# Substitutions in a minibinder against a halobacterial output domain-containing protein

The target is a halobacterial output domain-containing protein from Alphaproteobacteria.

Target sequence: MKVMRDGDGATIDAADLGSLLDMPAADVAAAMRAGDITSQFETGTDEDAGTFRLTFWHRAPGGARRVRLTCADDGTVLKTSRTAAAPRKPEE

Starting binder sequence: GGSKIERFYTSTIALVRNPRTGKTEYFLFSMIAEFDSKTGKIRFYFKLLRRVPKKDLKKYYVRIEDTRKDPKFSEYYEEWVEEYDKELEKKQ

Co-folded model of the target and the binder:
């Protein structure tokens, strides 16, 4: 996936964020509307110059989780870090 | 249908270095997520809202982020100060 630097911010596809949080793209907007997804954007300094970071917190009834992307300025995702519980089994 | 932009706001407290004095100040700021339903893209950026006295930090149930080394937050501080200086000029 690509996370594009956009002036003083960053842009991601809602489908990509949904994939990171195990939800459909439509549910991402609903969760943001409810305040259940919050986010932060940071730029790298010193040895991390030329990178930026997006952090997402997702609050669900089962608990909170954090997903963090470290990205190059060209949009390449260099690292994905998670503190969420194990994903639910996909069998429905 | 046309393009529709939904905006979602999350409050956060930032530790910001005052570039003029070197002192740490606390600012309430908003993380803004703009969802474009036509393109399926989400853009993230920040806006500084106001200074928060240290004694009032307990009144805010939000994350506190250390942004003192992030040059984007120094840029936001200068914009905020510049707007304040314009208000002073109007009172002449």
């Amino acid at each position: 996936m690509k996370v594009m630097r956009d002036g003083d911010g960053a842009t991601i596809d809602a489908a990509d964020l949904g994939s990171l949080l195990d939800m459909p793209a439509a549910d991402v907007a609903a969760a943001m509307r409810a305040g259940d997804i919050t986010s932060q954007f940071e730029t790298g300094t010193d040895e991390d110059a030329g990178t930026f970071r997006l952090t997402f917190w997702h609050r669900a009834p089962g608990g909170a989780r954090r997903v963090r992307l470290t990205c190059a300025d060209d949009g390449t995702v260099l690292k994905t870090s998670r503190t969420a519980a194990a994903p639910r089994k996909p069998e429905e | 249908g046309g393009s529709k932009i939904e905006r979602f706001y999350t409050s956060t407290i930032a530790l910001v270095r005052n570039p003029r004095t070197g002192k740490t100040e606390y600012f309430l700021f908003s993380m803004i997520a703009e969802f474009d339903s036509k393109t399926g893209k989400i853009r993230f950026y920040f806006k500084l809202l106001r200074r928060v006295p240290k004694k009032d930090l307990k009144k805010y149930y939000v994350r506190i982020e250390d942004t003192r080394k992030d040059p984007k937050f120094s840029e936001y501080y200068e914009e905020w100060v510049e707007e304040y200086d314009k208000e002073l000029e109007k009172k002449q």

Nothing here is measured experimentally; all structures and effects on binding are computed.

## 1. R43->L and Y45->F

With R43->L and Y45->F, the binder is expected to bind less tightly than the starting sequence. In binder strand 3, R43 forms a salt bridge with target D6 and hydrogen-bonds to its backbone, while Y45 only grazes target D8 and G9. The variant cannot be placed reliably on the target. Leucine can make neither polar bond, a plausible cost, although Y45->F may contribute. The starting sequence remains the template, the best design so far and the basis for the next.

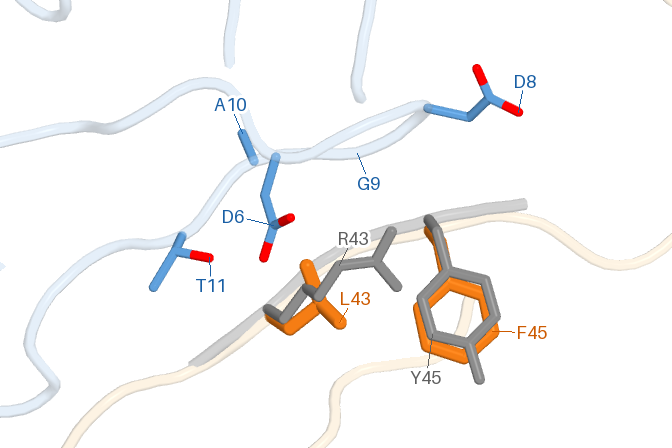
R43->L and Y45->F near target D6, D8 and G9, with old side chains in gray, new ones in orange and target residues in blue. These views use one predicted model apiece and draw its polar contacts as dashes; the text counts only contacts that most of the models share.

## 2. K69->R

The K69->R variant is predicted to bind about as strongly as the template. Lysine and arginine both make only marginal contact with target T45 from this binder loop, and the positive charge is conserved. Binder M31 loses its contact with target F41 at no evident cost. The substitution is not retained.

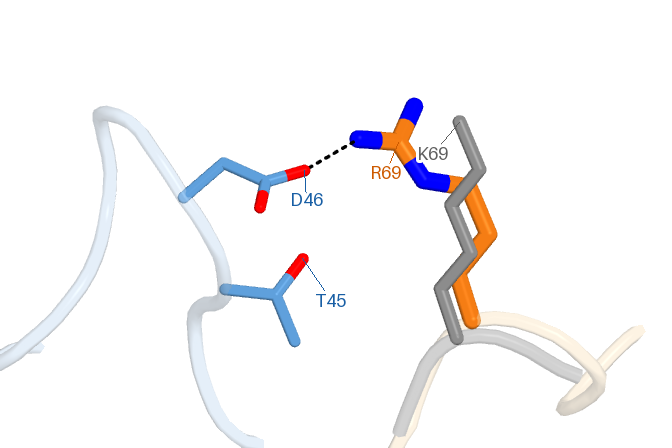
K69->R beside target T45 and D46.

## 3. A33->K and I42->N

The predicted outcome of A33->K with I42->N is a large loss of binding. In the template, both binder residues rest against target M32, and I42 also contacts target A14 and pairs its backbone with target I12. No reliable binding mode emerges for the variant. Charged or polar side chains probably suit this nonpolar patch poorly, but the two effects cannot be separated. The template is unchanged.

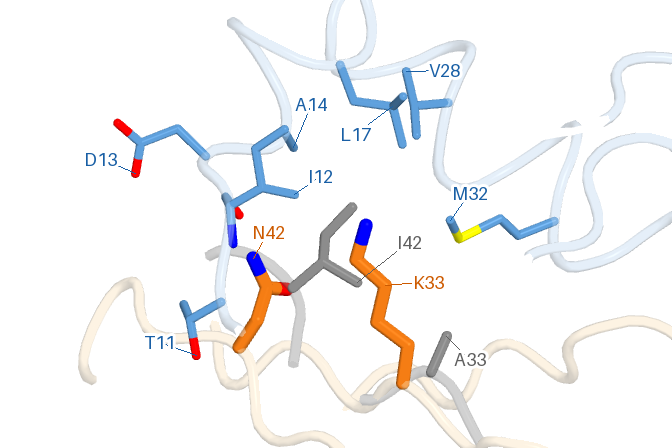
A33->K and I42->N, laid onto the template's pose, near target I12, A14 and M32.

## 4. Y61->N and E75->G

The Y61->N, E75->G form is predicted to perform far better than the template. Binder position 61 has no persistent target contact before or after, and position 75 in helix 2 acquires only a glancing one with target T45.

The binder shifts on the target, however. Its D70 gains a salt bridge with target R53, and its K72 and F73 settle against target D48 and E42, respectively, while its F35 leaves target A14. The benefit may therefore arise indirectly, through better seating of the loop before helix 2. Neither substitution can be credited alone, and both enter the template.

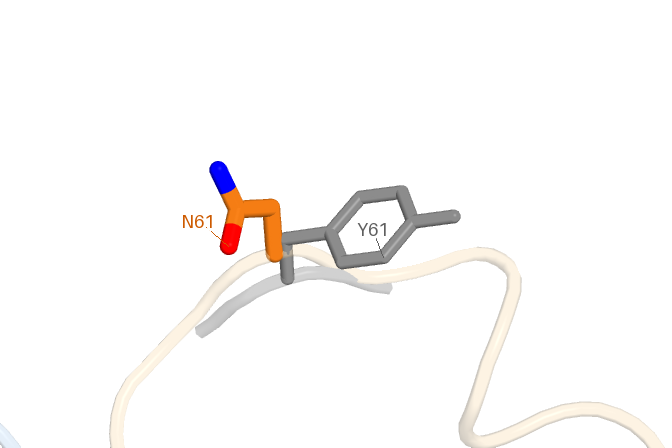
Y61->N, with no target residue near enough to be drawn.

## 5. A33->Q and R63->L

Evaluated with A33->Q and R63->L, the binder is predicted to bind far more weakly than the template. Q33 keeps the contact with target M32 and adds a hydrogen bond to the backbone of target I37, while L63, like arginine, lies against target W57. Despite some new contacts elsewhere, binder T10 loses target T38, binder F44 loses target M32, and binder R43 loses its bond to the target D6 backbone. The larger Q33 may crowd the interface, or leucine may be a poorer partner for the tryptophan. Neither is kept.

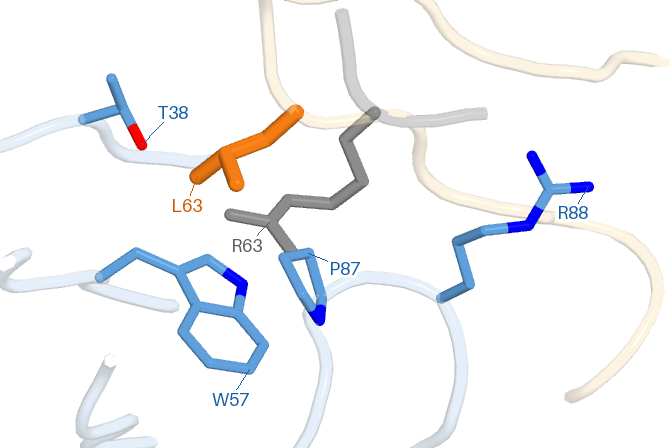
R63->L near target T38, W57, P87 and R88.

## 6. M31->N

For M31->N, predicted affinity improves. Methionine in binder strand 2 lies across target S39, Q40 and F41, whereas asparagine packs against S39 alone, so added packing does not explain the gain. A short amide may better suit the polar serine, glutamine and backbone groups of this target strand. N31 joins the template.

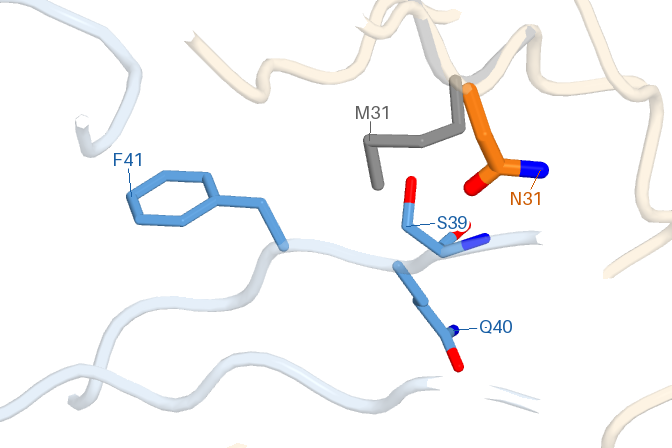
M31->N opposite target S39, Q40 and F41.

## 7. R43->Y and F44->Y

With R43->Y and F44->Y, the binder is expected to bind about as tightly as the template. Y43 gives up the salt bridge with target D6 but keeps the hydrogen bond to its backbone, adds another to the target G9 backbone and packs along target D6, G9 and A10. Y44 preserves backbone pairing with target A10 and contact with target I12, S39, L54 and F56, though not M32. Gains may offset losses, and the salt bridge appears replaceable. The template stays as it is.

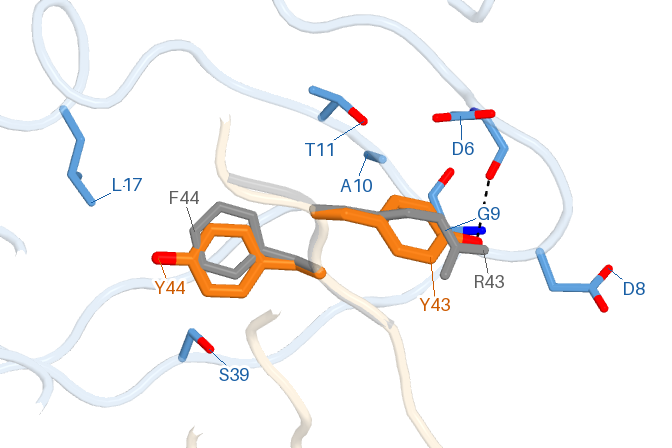
R43->Y and F44->Y near target D6, G9, A10 and S39.

## 8. E6->Q and I42->G

The E6->Q, I42->G variant is predicted to bind far less strongly, and its position on the target is uncertain. Glutamine removes the charge that pairs binder E6 with target R33. Glycine removes the side chain that covers target A14 and M32 and may loosen the strand paired with target I12. As in design 3, a large loss accompanies removal of the hydrophobic side chain at binder position 42, though neither design isolates it. Both substitutions are dropped.

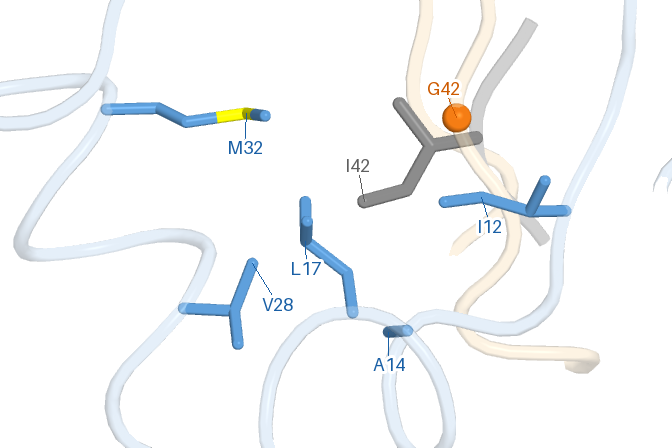
I42->G, laid onto the template's pose, near target I12, A14 and M32.

## 9. R43->N and Y77->T

The computed outcome of R43->N with Y77->T is a loss of binding. N43 exchanges the contacts with target D6 for hydrogen bonds to target T11 and the target A10 backbone. In binder helix 2, Y77 hydrogen-bonds to target Q40 and E42, whereas the shorter threonine makes no lasting contact. Binder F73 and Y76 also lose packing along that target strand. Weaker anchoring of the helix may outweigh contacts gained elsewhere, although N43 could share the cost. The template is retained.

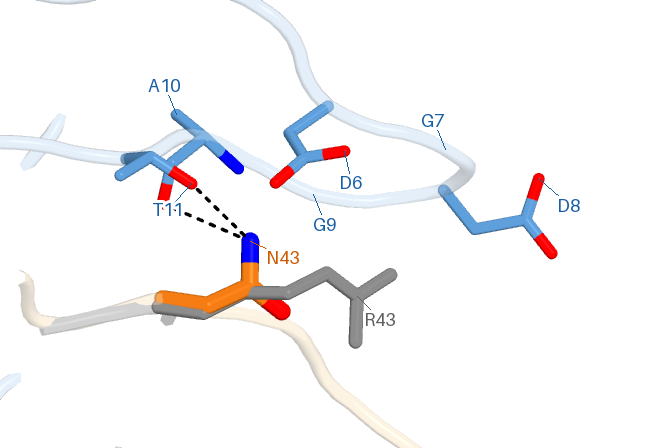
R43->N near target D6, A10 and T11.

## 10. T10->S and E79->K

Against the target, the T10->S, E79->K form is predicted to perform better than the template. Each position keeps its partner, target T38 for position 10 and target T45 for position 79. Elsewhere, binder T12 gains a hydrogen bond to target Q40, and binder F46 meets target F41. Lysine may complement the acidic target loop bearing D46 and D48, and the smaller serine may let strand 1 settle closer. Their contributions are unresolved, and both are carried forward.

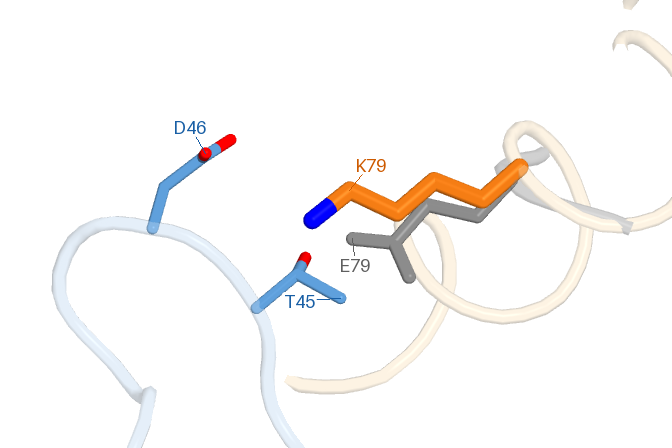
E79->K beside target T45 and D46.

## 11. R63->F and E65->W

Evaluated with R63->F and E65->W, the binder is predicted to bind more weakly than the template. F63 stays against target W57 and also reaches target R88 and K89. E65 hydrogen-bonds to target Q40 despite lying near the like-charged target E42, whereas W65 only brushes this area. Binder T12 and N31 also lose contacts with target Q40. Disrupting this polar cluster probably costs more than any benefit from extra packing or relieved repulsion. Neither substitution is adopted.

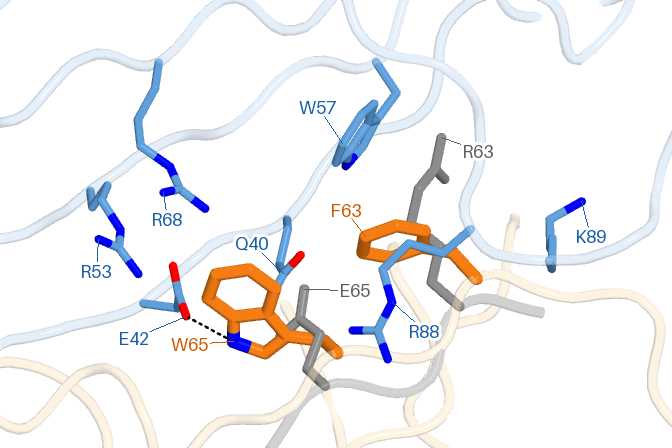
R63->F and E65->W near target Q40, E42, W57, R88 and K89.

## 12. F8->V and R63->V

For F8->V with R63->V, predicted affinity worsens. F8 in binder strand 1 spans A29, M32 and R33 on a target helix, and the smaller valine no longer reaches A29. V63 keeps target W57 and adds target P87. Some packing appears elsewhere, but binder I42 loses target M32, and binder T12 and N31 lose target Q40. Reduced coverage of the helix or removal of the arginine could account for the result. The template is unchanged.

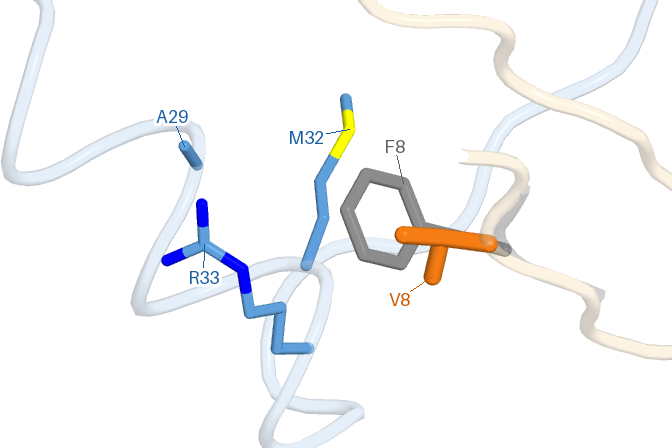
F8->V facing target A29, M32 and R33.

## 13. R63->V and E65->L

With R63->V and E65->L, the binder is expected to bind far less tightly. V63 maintains contact with target W57, but L65 cannot reproduce the glutamate's hydrogen bond to target Q40 and only skims Q40 and E42. Binder K79 also leaves target T45. Since design 12 shares R63->V and loses less, E65->L appears more costly than F8->V in this background. The pair is discarded.

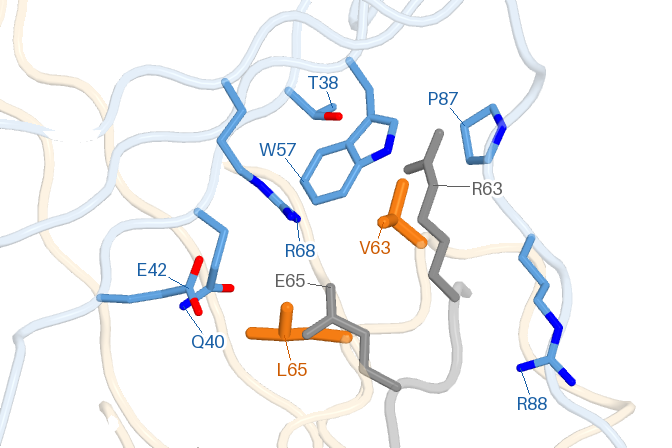
R63->V and E65->L near target Q40, E42 and W57.

## 14. Y45->F and K72->F

The Y45->F, K72->F variant is predicted to bind less strongly than the template. Position 45 remains at the fringe of target D8, G9 and F41, and F72 still lies against target D48, but binder T12 loses its hydrogen bond to target Q40. Removing a positive charge beside an aspartate is a plausible cause. Y45->F also occurs in design 1, which likewise fares worse, so it cannot be assumed harmless. Neither is retained.

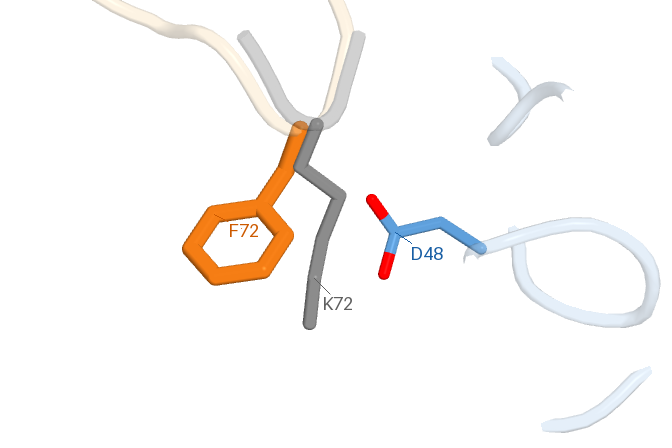
K72->F beside target D48.

## 15. F8->G and K79->T

The modelled outcome of F8->G with K79->T is a large loss of binding. The aromatic contact with target A29, M32 and R33 shrinks to a faint touch on M32, and T79 has no stable hold on target T45. Binder F35 regains target A14, but binder T12 and N31 lose target Q40. Alongside design 12, this suggests that less bulk at binder position 8 brings a greater penalty, although each design carries a second substitution. The template stands.

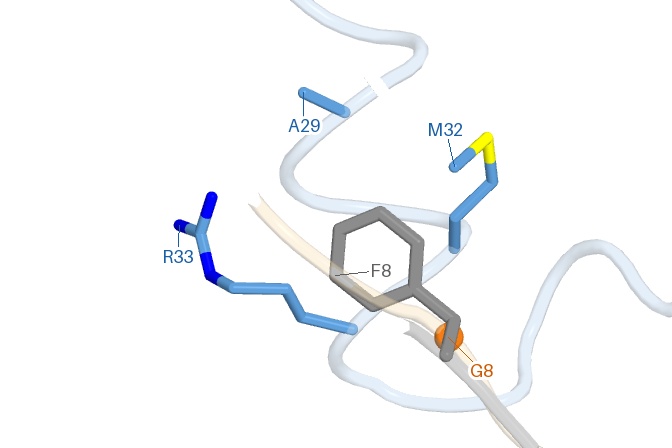
F8->G facing target A29, M32 and R33.

## 16. R63->Y and E65->L

The R63->Y, E65->L form is predicted to perform far worse than the template. The binder shifts, with position 63 moving from target W57 to target E42, and position 65 trading its hydrogen bond to target Q40 for slight contact with target T43. Binder N31 switches its hydrogen bond from the backbone of target S39 to that of F41, and binder S10 loses target T38. E65->L again accompanies a large loss, but is not tested apart from a change at binder R63. Both are dropped.

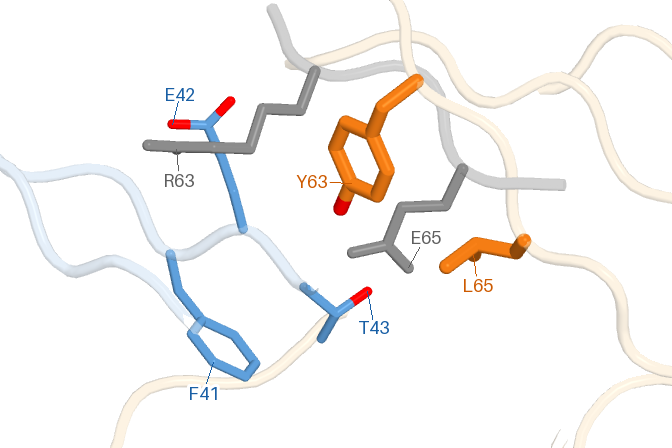
R63->Y and E65->L near target F41, E42 and T43, with the template laid onto the new pose.

## 17. K72->L and Y76->F

Evaluated with K72->L and Y76->F, this binder is expected to bind more weakly than the template. K72 rests against target D48, whereas leucine only grazes target G44 and D48. F76 keeps target E42 and T43 but loses target F41, and binder T12 and Y77 lose their hydrogen bonds to target Q40. As in design 14, the result fits a preference for positive charge at binder position 72, though the missing tyrosine hydroxyl may also matter. The template is kept.

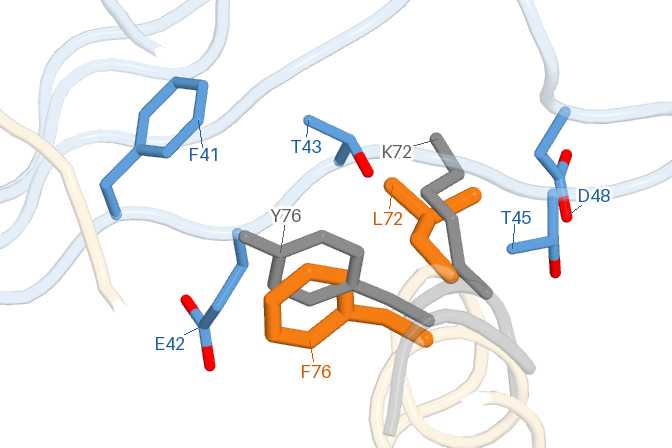
K72->L and Y76->F near target F41, E42, T43 and D48.

## 18. I42->L

For I42->L, predicted affinity is essentially maintained. Leucine preserves backbone pairing with target I12 and packing against target A14 and M32, and additionally reaches target L17. In contrast to designs 3 and 8, position 42 keeps a hydrophobic side chain of the same size, which appears sufficient for this patch. The template retains isoleucine.

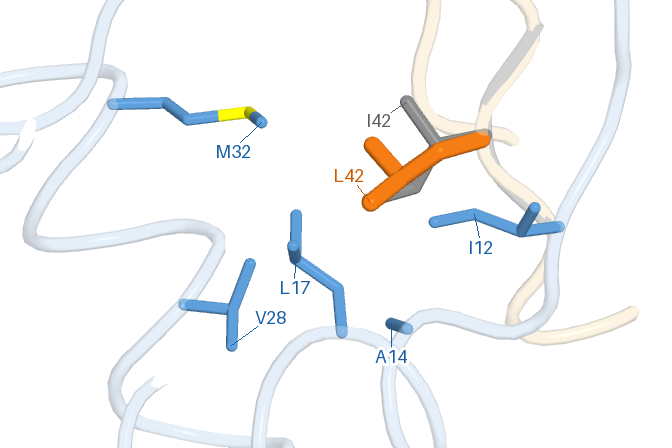
I42->L among target I12, A14, L17 and M32.

## Final design and target preferences

The best overall is design 10, which carries T10->S, M31->N, Y61->N, E75->G and E79->K. It is predicted to bind far better than the starting sequence, and its interface is modelled with confidence.

Final binder sequence: GGSKIERFYSSTIALVRNPRTGKTEYFLFSNIAEFDSKTGKIRFYFKLLRRVPKKDLKKYNVRIEDTRKDPKFSGYYEKWVEEYDKELEKKQ

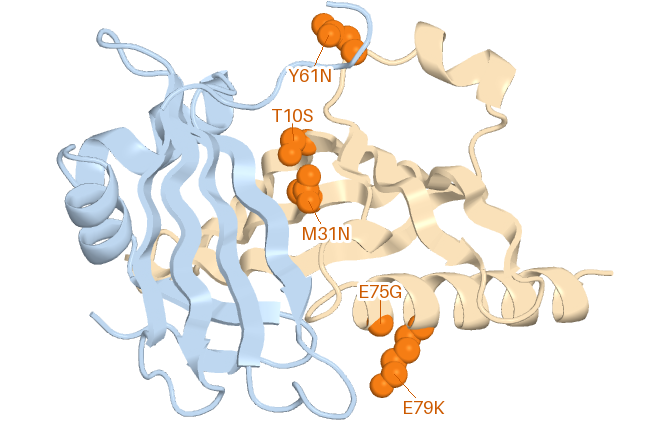
The final complex, with the target in pale blue, the binder in pale orange and side chains that differ from the start as orange spheres.

The predictions favor a binder that pairs its backbone at G40, I42 and F44 with target A14, I12 and A10, and surrounds target M32 with nonpolar side chains. On the binder, this means a large hydrophobic residue at 8, a small one at 33, isoleucine or leucine at 42 and an aromatic ring at 44. Salt bridges from binder E6, K41 and R43 to target R33, D13 and D6 border this core, although the last appears replaceable.

Around target S39, Q40 and E42, the predictions favor hydrogen-bonding partners, supplied by binder T12, N31, E65 and Y77. Among these, only N31 has its benefit isolated by a single substitution. The preferred arrangement also places binder R63 on target W57, binder D70 against target R53, binder F73 and Y76 over target E42 and T43, and binder lysines 72 and 79 by the target's acidic loop.

With the caution that the evidence comes from paired substitutions, the predictions disfavor binders with glycine at 8 or 42, asparagine at 42, long polar side chains at 33, a short side chain at 77, or hydrophobic replacements for R63, E65 and K72.